The target was a DUF5615 domain-containing protein from Gemmatimonadales, or possibly one domain of it. Its binding site combined helices and exposed loops, with hydrophobic side chains lying among charged ones.

Target sequence: MRLLADENIPLATVRALRSAGHDVYSAAEANPGAADAVHIERAIREDRLLITFDRDFGELAVRGKERPEAGVLLLRFIPKAAAEVTDLLLALLARSDVKWQGHISIIDGVHVRQRPI

Starting design, a 93-residue minibinder: GIEELRRDLARLARASRSGRFRFRRAERKLVPAVQEVERLKRTASPEDARILDALLAESDRIDFWLLWQAARRGDGGPLDAEDDEEDRRRRAQ

Here is the predicted structure of the unmutated complex.
């Protein structure tokens, strides 16, 4: 999938997602310190699923008239290690029974709650 | 080189434990260090590869520490207000 990892997604997770064949734009690698709006605009322009732990970033992403149509994953759990984030994301992104497009998806451990963007 | 990376990572580890260190600035300095480790690994001797693996593991620990702080700061916002609105609607039924 085409993904945009916010600056707070573990670097080990970015490496693992790429090894699994995902096209990952990492904000930390490509444009560190840029305003959140710059990353959101890229997710819109490049049709990337936006992944973040930051609720304020997730809110900003869905507030405007133009929104990330590929969707937003908001991670609302406290991981024990980077591997937990990696394993969860790989499992979620491999599911064929979940539509990420057009949704904000709130991830609380293994539970997924979705709302239309 | 390897010794510069070791010093940079040690500095980042200390900064990441400070209550006043900004997450984005720590992560920004960490990313160049990780990229350099990965670059050096591509052509490293077996001895240097072991050292670089240890440095990568340390950088991943620092990165996870920063993630913990970012996750804590992610609490609150309009998405919480939308969740509260759903709860209010449910209670009103």
């Amino acid at each position: 999938m085409r993904l945009l990892a916010d600056e707070n997604i573990p670097l080990a997770t970015v490496r693992a997602l790429r090894s699994a064949g995902h096209d990952v734009y990492s904000a930390a690698e490509a444009n560190p310190g840029a305003a959140d709006a710059v990353h959101i605009e890229r997710a819109i322009r490049e049709d990337r699923l936006l992944i973040t732990f930051d609720r304020d970033f997730g809110e900003l992403a869905v507030r405007g008239k133009e929104r990330p149509e590929a969707g937003v994953l908001l991670l609302r759990f406290i991981p024990k290690a980077a591997a937990e984030v990696t394993d969860l994301l790989l499992a979620l992104l491999a599911r064929s029974d979940v539509k990420w497009q057009g949704h904000i998806s709130i991830i609380d451990g293994v539970h997924v709650r979705q709302r239309p963007i | 080189g390897i010794e510069e990376l070791r010093r940079d990572l040690a500095r980042l580890a200390r900064a990441s434990r400070s209550g006043r260190f900004r997450f984005r600035r720590a992560e920004r300095k960490l990313v160049p260090a990780v990229q350099e480790v990965e670059r050096l690994k591509r052509t490293a001797s077996p001895e240097d590869a072991r050292i670089l693996d240890a440095l990568l593991a340390e950088s991943d620990r620092i990165d996870f520490w920063l993630l913990w702080q970012a996750a804590r700061r992610g609490d609150g916002g309009p998405l919480d207000a939308e969740d509260d609105e759903e709860d209010r609607r449910r209670r009103a039924q």

The starting design met the target mainly through its second and third helices. Each round edited the working design, the best binder so far, and was compared with it. All structures and effects on binding came from computational prediction, so they are presumably sensible estimates, but none was measured.

## Round 1: D63E + P78H

Binder Asp63, in the third helix, lay against target Leu11 and hydrogen-bonded to its backbone. Binder Pro78, in a loop, had no steady contact. Editing both gave a large predicted loss, and they were dropped. The variant had no reliable placement on the target, and either edit could have been responsible.

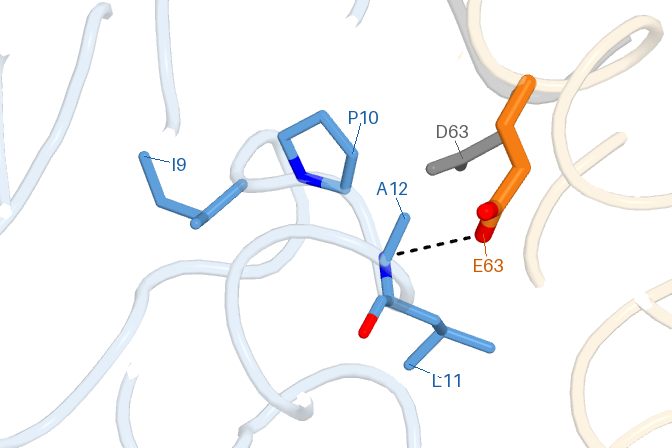
D63E beside target Pro10, Leu11 and Ala12, with the old side chain gray, the new one orange and the target's residues blue. In every panel, a dashed line is a polar contact in that particular model; the text follows the consensus of the predictions, so the two can differ.

## Round 2: R24H + L56M + F64N

Binder Arg24 formed a salt bridge with target Glu7, binder Leu56 rested on target Arg15, and binder Phe64 covered the target loop from Pro79 to Ala82. Predicted binding was much weaker, and the edits were discarded. No dependable pose emerged. Histidine, shorter and mostly neutral, would replace the arginine's salt bridge poorly, but the three edits could not be separated.

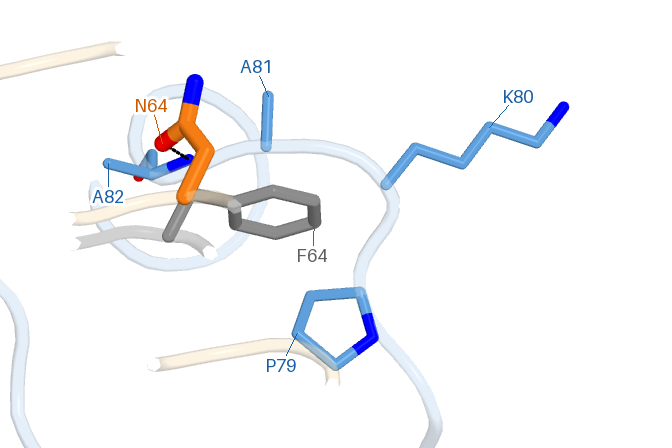
F64N next to target Pro79, Lys80, Ala81 and Ala82.

## Round 3: E38K

Binder Glu38, in the second helix, made a salt bridge with target Arg15. The predicted effect of lysine was strongly negative, so the glutamate stayed. The complex became uncertain, probably because the edit turned an attraction into a repulsion between positive charges.

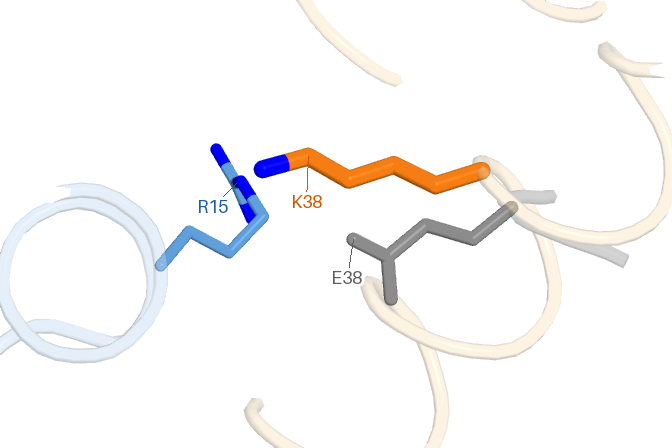
E38K near target Arg15, with the variant laid onto the earlier pose.

## Round 4: L56M + R89I

Binder Leu56 touched target Arg15, while binder Arg89, in the fourth helix, had no regular partner. The pair produced a predicted loss and was not kept. Without a trustworthy pose, contacts could not explain the result.

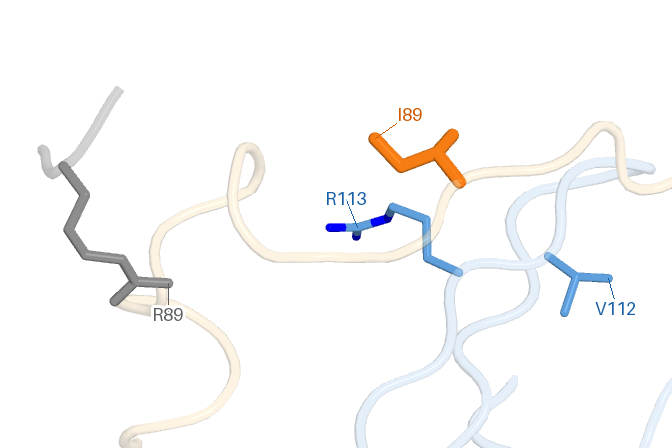
R89I near target Val112 and Arg113, with the variant laid onto the earlier pose.

## Round 5: D63E

This time binder Asp63, hydrogen-bonded to the backbone of target Leu11, was edited alone. Predicted binding was far weaker, and the aspartate was retained. Again the binder found no convincing position, so this edit alone could account for round 1. Glutamate carries the same charge one carbon farther out, where it may have been poorly accommodated.

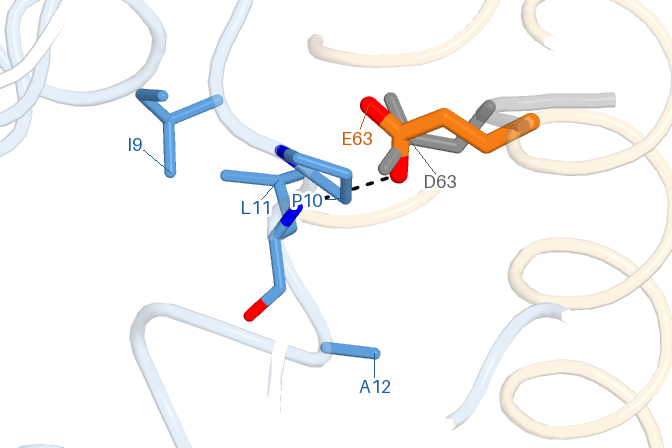
D63E alongside target Ile9, Pro10, Leu11 and Ala12.

## Round 6: F64A + W68L + G76F

Binder Phe64 lay over target residues 79 to 82, binder Trp68 grazed target Ile78 and Pro79, and binder Gly76, in a loop, had no steady contact. The result was a predicted gain, and this became the working design.

The pose shifted. Binder Ala64 touched only target Ala82, and binder Leu68 brushed target Pro79 and Lys80. The new Phe76 settled against target Asn8, Phe53 and Asp54, while its backbone hydrogen-bonded to the backbone of target Arg55 and to target Arg76. Binder Ala71 also reached target Ile78, and binder Gly77 bonded to target Arg76. Trimming two bulky helix residues may have let the loop anchor itself, though no edit was isolated.

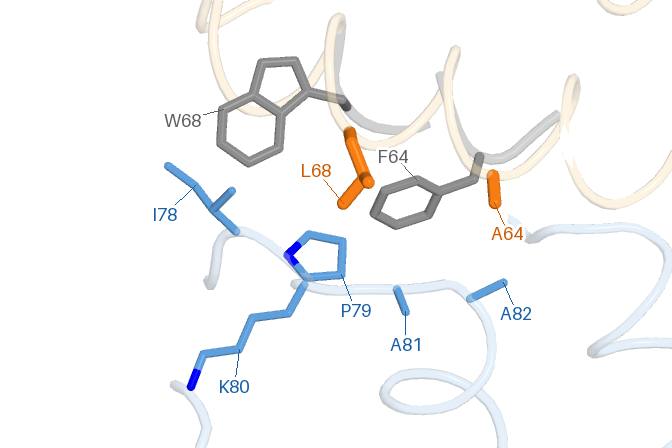
F64A and W68L beside target Ile78, Pro79, Lys80, Ala81 and Ala82.

## Round 7: D60F + E82I

Binder Asp60 sat on target Ala12 and formed a salt bridge with target Arg15; binder Glu82 only skimmed target Arg55. A large predicted loss followed, and both edits were rejected.

The new Phe60 touched target Leu11, Ala12 and Arg15, and the new Ile82 reached target Glu59, Leu74 and Ile104. However, the salt bridge was gone, and binder Val34 and Leu56 lost their contacts. Added hydrophobic surface apparently did not compensate, although the blame could not be divided between the edits.

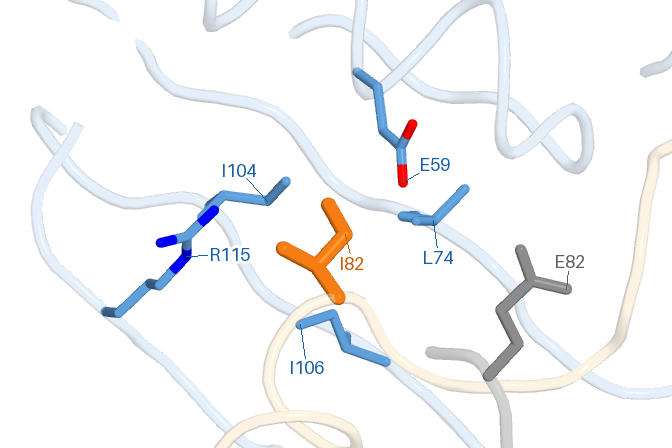
E82I near target Glu59, Leu74 and Ile104, with the old binder laid onto the new pose.

## Round 8: A92M

Binder Ala92, near the end of the chain, had no lasting contact with the target. Methionine left predicted binding essentially unchanged and was not adopted. It found no partner either, which probably explained the indifference.

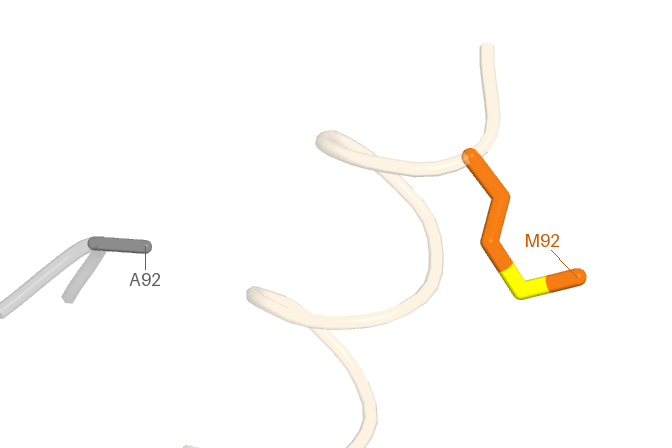
A92M, with the old binder laid onto the new pose and no target residue close enough to draw.

## Round 9: L68D + E86K

Binder Leu68 lightly touched target Pro79 and Lys80, and binder Glu86 had no steady contact. The predicted effect was strongly negative, leaving the working design as it was. No credible pose remained. A short, charged aspartate may have suited the partly hydrophobic target loop badly, but the charge reversal at binder position 86 could also have been the cause.

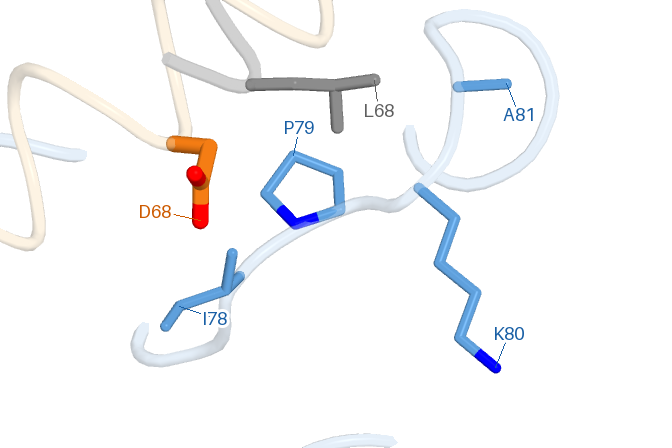
L68D next to target Ile78, Pro79, Lys80 and Ala81.

## Round 10: A71L

Binder Ala71, in the third helix, rested against target Ile78. With leucine, predicted binding was stronger, and the edit was carried forward. The larger side chain reached target Phe53 and Pro79 as well as Ile78, although binder Leu67 lost touch with that proline. Leucine probably filled a hydrophobic hollow that alanine had left partly empty.

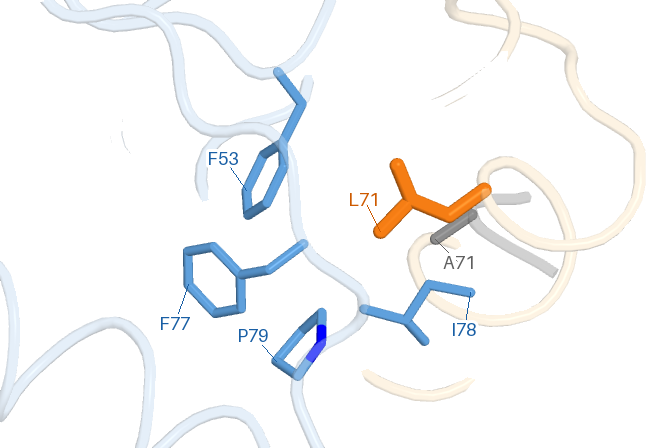
A71L among target Phe53, Phe77, Ile78 and Pro79.

## Round 11: F23I + L67Y

Binder Phe23 now lay against target Glu7 and Asn8, and binder Leu67 against target Pro10 and Phe53. Replacing them brought a large predicted loss, so both stayed. The variant could not be placed with confidence. Tyrosine may have crowded the leucine's site, or isoleucine may have failed to replace the flat ring.

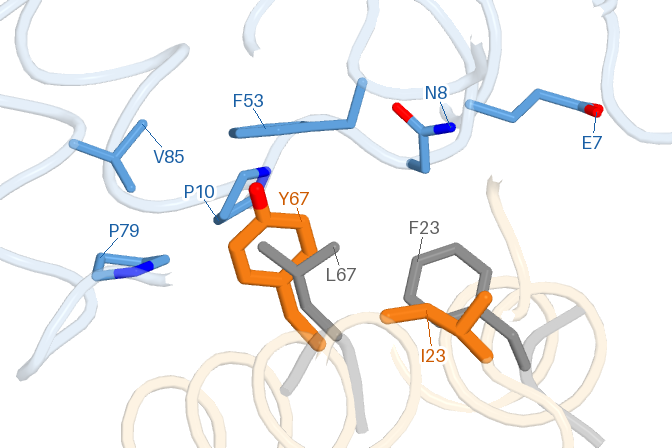
L67Y and F23I near target Glu7, Asn8, Pro10 and Phe53.

## Round 12: E27H + L56M

Binder Glu27 no longer had a steady contact, and binder Leu56 still leaned on target Arg15. The predicted effect was positive, and both edits entered the working design.

The new His27 grazed target Glu7 and Ala28, Met56 kept the contact with target Arg15, and binder Ala64 left target Ala82. These small differences explained little, though removing a negative charge near target Glu7 may have helped. L56M had now appeared in both losses and a gain, a reminder that a combined result does not describe each edit.

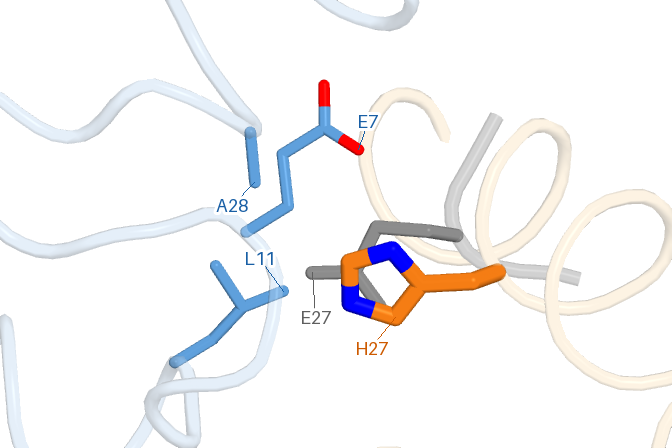
E27H close to target Glu7, Leu11 and Ala28.

## Round 13: M56L + E82T

Binder Met56 touched target Arg15, and binder Glu82 now lay against target Arg113. There was no clear predicted gain or loss, and the working design stood. The restored Leu56 made the same contact, Thr82 made none, and binder Glu38 regained its salt bridge with target Arg15. Leucine and methionine seemed interchangeable here, which pointed tentatively to E27H as the useful edit in round 12.

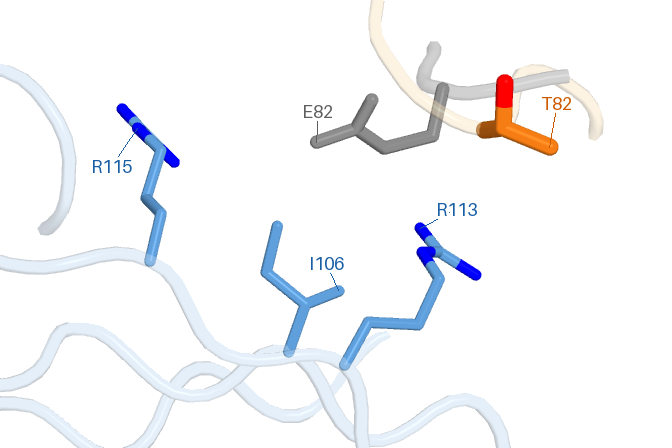
E82T near target Ile106, Arg113 and Arg115.

## Round 14: D8S

Binder Asp8 belonged to the first helix and had no regular contact with the target. The predicted effect of serine was neutral, and it was not retained. The new residue also touched nothing on the target, consistent with a position outside the interface.

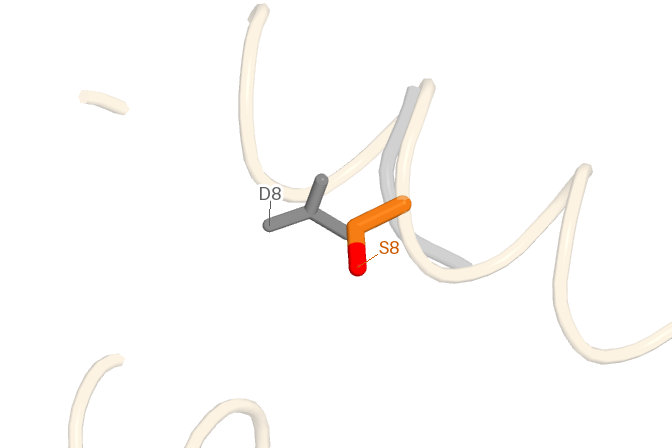
D8S, with no target residue near enough to be drawn.

## Round 15: A81R

Binder Ala81 sat in the loop before the fourth helix without a steady target contact. Predicted binding stayed about the same, so alanine remained. The arginine found no partner. Elsewhere, binder Leu68 reached target Pro79 and binder Asp87 paired with target Arg113, but these additions brought no evident benefit.

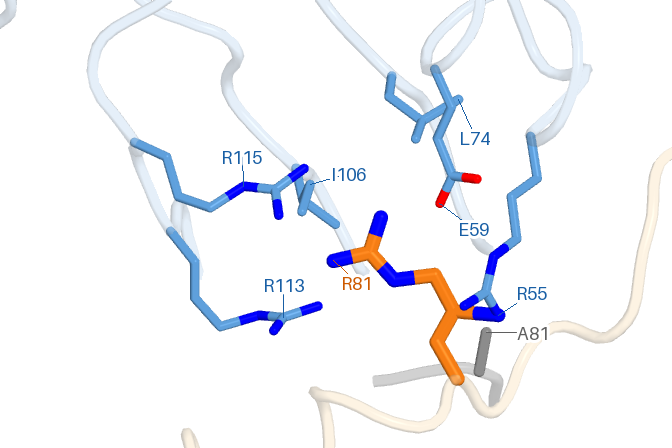
A81R with target Arg55, Glu59, Arg113 and Arg115 among the residues drawn.

## Round 16: F76D + P78D + L79D

Binder Phe76 held its packing and backbone hydrogen bonds around target Phe53 and Arg55. The backbone of binder Pro78 bonded to target Arg76, and binder Leu79 lay on target Arg76 and Ile78. Predicted binding became much weaker, and the edits were dropped.

The pose moved, none of the aspartates held a contact, and binder Gly77 lost its hydrogen bond too. Despite the nearby target arginines, this loop seemed to need hydrophobic packing and a well-placed backbone more than negative charge.

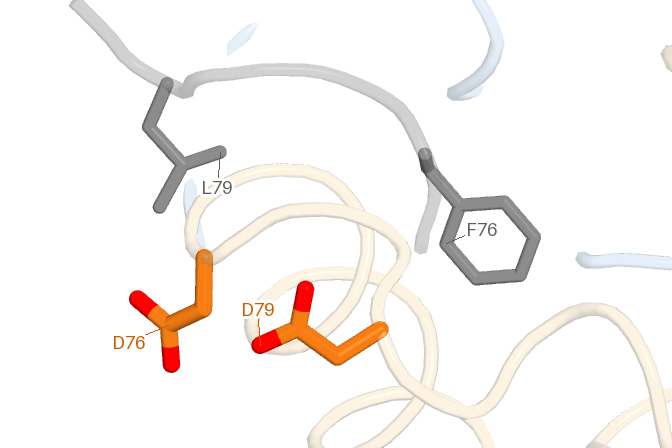
F76D and L79D, with the old binder laid onto the new pose and no target residue close enough to draw.

## Round 17: L68K + G77F + E82S

Binder Leu68 touched target Ile78, the backbone of binder Gly77 bonded to target Arg76, and binder Glu82 met target Arg113. The predicted effect was negligible, and nothing was carried forward.

The new Lys68 lay along target Lys80 and hydrogen-bonded to its backbone. Binder Phe77 rested on target Arg76 and Phe77, while binder Ser82 made no contact. Meanwhile, the binder loop lost its backbone bonds to target Arg76, so gains and losses may have cancelled.

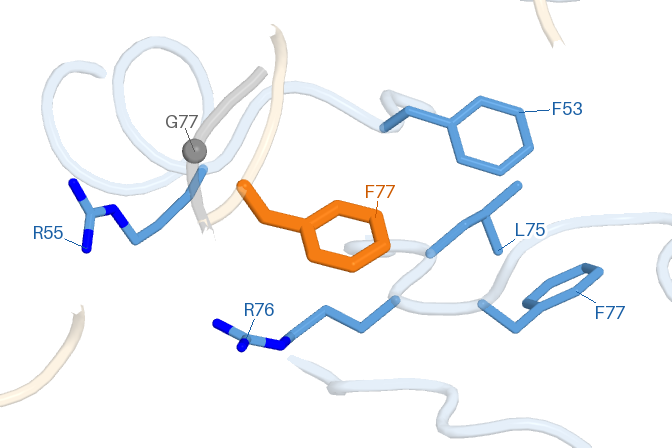
G77F near target Phe53, Arg55, Arg76 and Phe77.

## Round 18: L68R + E86I

Binder Leu68 rested on target Ile78, and binder Glu86, in the fourth helix, had no consistent partner. Together the edits gave a predicted gain and were kept.

The new Arg68 stretched across target Ile78, Pro79 and Lys80 and hydrogen-bonded to the backbone of Lys80. Binder Ile86 met target Glu59 and Ile104, and binder Asp87 gained a salt bridge with target Arg115, while binder Leu71 lost target Pro79. Arginine offers a long stem for packing and a tip that donates hydrogen bonds, and isoleucine probably helped seat the fourth helix. Either could have supplied the benefit.

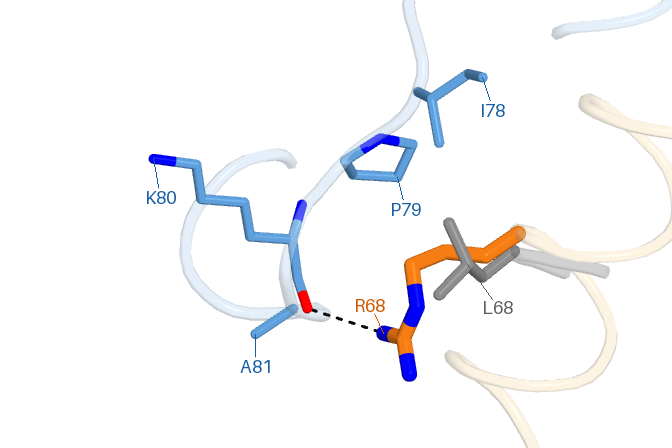
L68R alongside target Ile78, Pro79, Lys80 and Ala81.

## Round 19: H27V + D63Q + A92M

Binder His27 brushed target Glu7, Leu11 and Ala28, binder Asp63 bonded to the backbone of target Leu11, and binder Ala92 had no steady contact. Predicted binding was about equal, and the working design was unchanged.

The new Val27 grazed target Glu7 and Ala28, and Met92 again found no partner. Binder Gln63 preserved the hydrogen bond and also touched target Pro10. Because glutamine is as long as glutamate, length alone seemed unlikely to explain round 5; the displaced charge, or the different design around it, may have mattered.

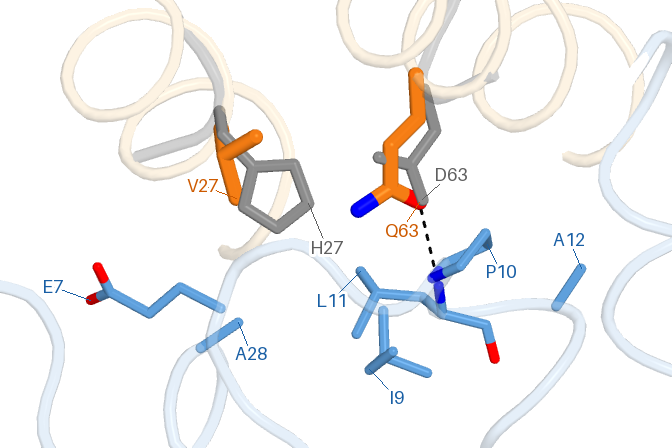
D63Q and H27V near target Glu7, Pro10, Leu11, Ala12 and Ala28.

## The resulting design

The best design overall came from round 18 and differed from the start by E27H + L56M + F64A + W68R + A71L + G76F + E86I. Its predicted binding was far stronger, and its interface was modelled with confidence.

Final design: GIEELRRDLARLARASRSGRFRFRRAHRKLVPAVQEVERLKRTASPEDARILDALMAESDRIDAWLLRQALRRGDFGPLDAEDDEIDRRRRAQ

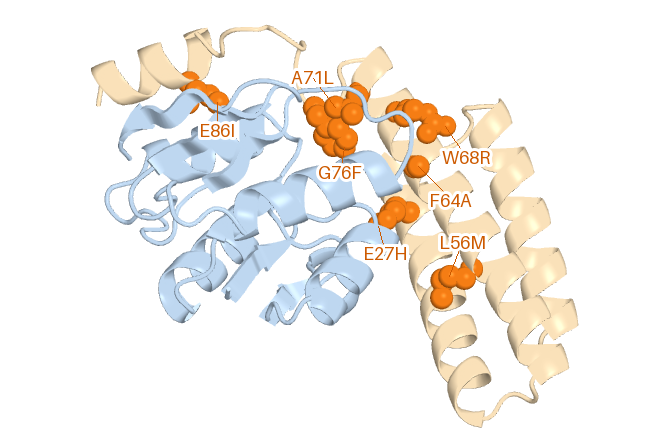
The whole final complex, with the target pale blue, the binder pale orange and the side chains that differ from the start as orange spheres.

The predictions favored a hydrophobic center around target Phe53, Ile78 and Pro79, covered by binder Leu67, Leu71 and Leu79, with binder Phe76 alongside. The backbone of binder residues 76 to 78 fastened this region to target Arg55 and Arg76. Nearby, the favored combinations had a small residue at binder position 64, a long hydrogen-bond donor at 68 and a hydrophobic side chain at 86.

At the other side of the site, they favored keeping binder Val31 and Val34 on target Leu11, binder Phe23 and Arg24 by target Glu7, and binder Asp60 paired with target Arg15. Binder position 63 accepted aspartate or glutamine against the target backbone, 56 accepted leucine or methionine, and 27 accepted histidine or valine. The edits tried at 8, 81 and 92 made little difference.

The clearest things to avoid, according to the predictions, were lysine at binder position 38 and glutamate at 63. Combinations that made the anchoring loop acidic, put aspartate at 68, removed the salt bridge at 24 or 60, or replaced Phe23 and Leu67 were also disfavored. New contacts were expected to help most when the existing hydrogen bonds and salt bridges survived.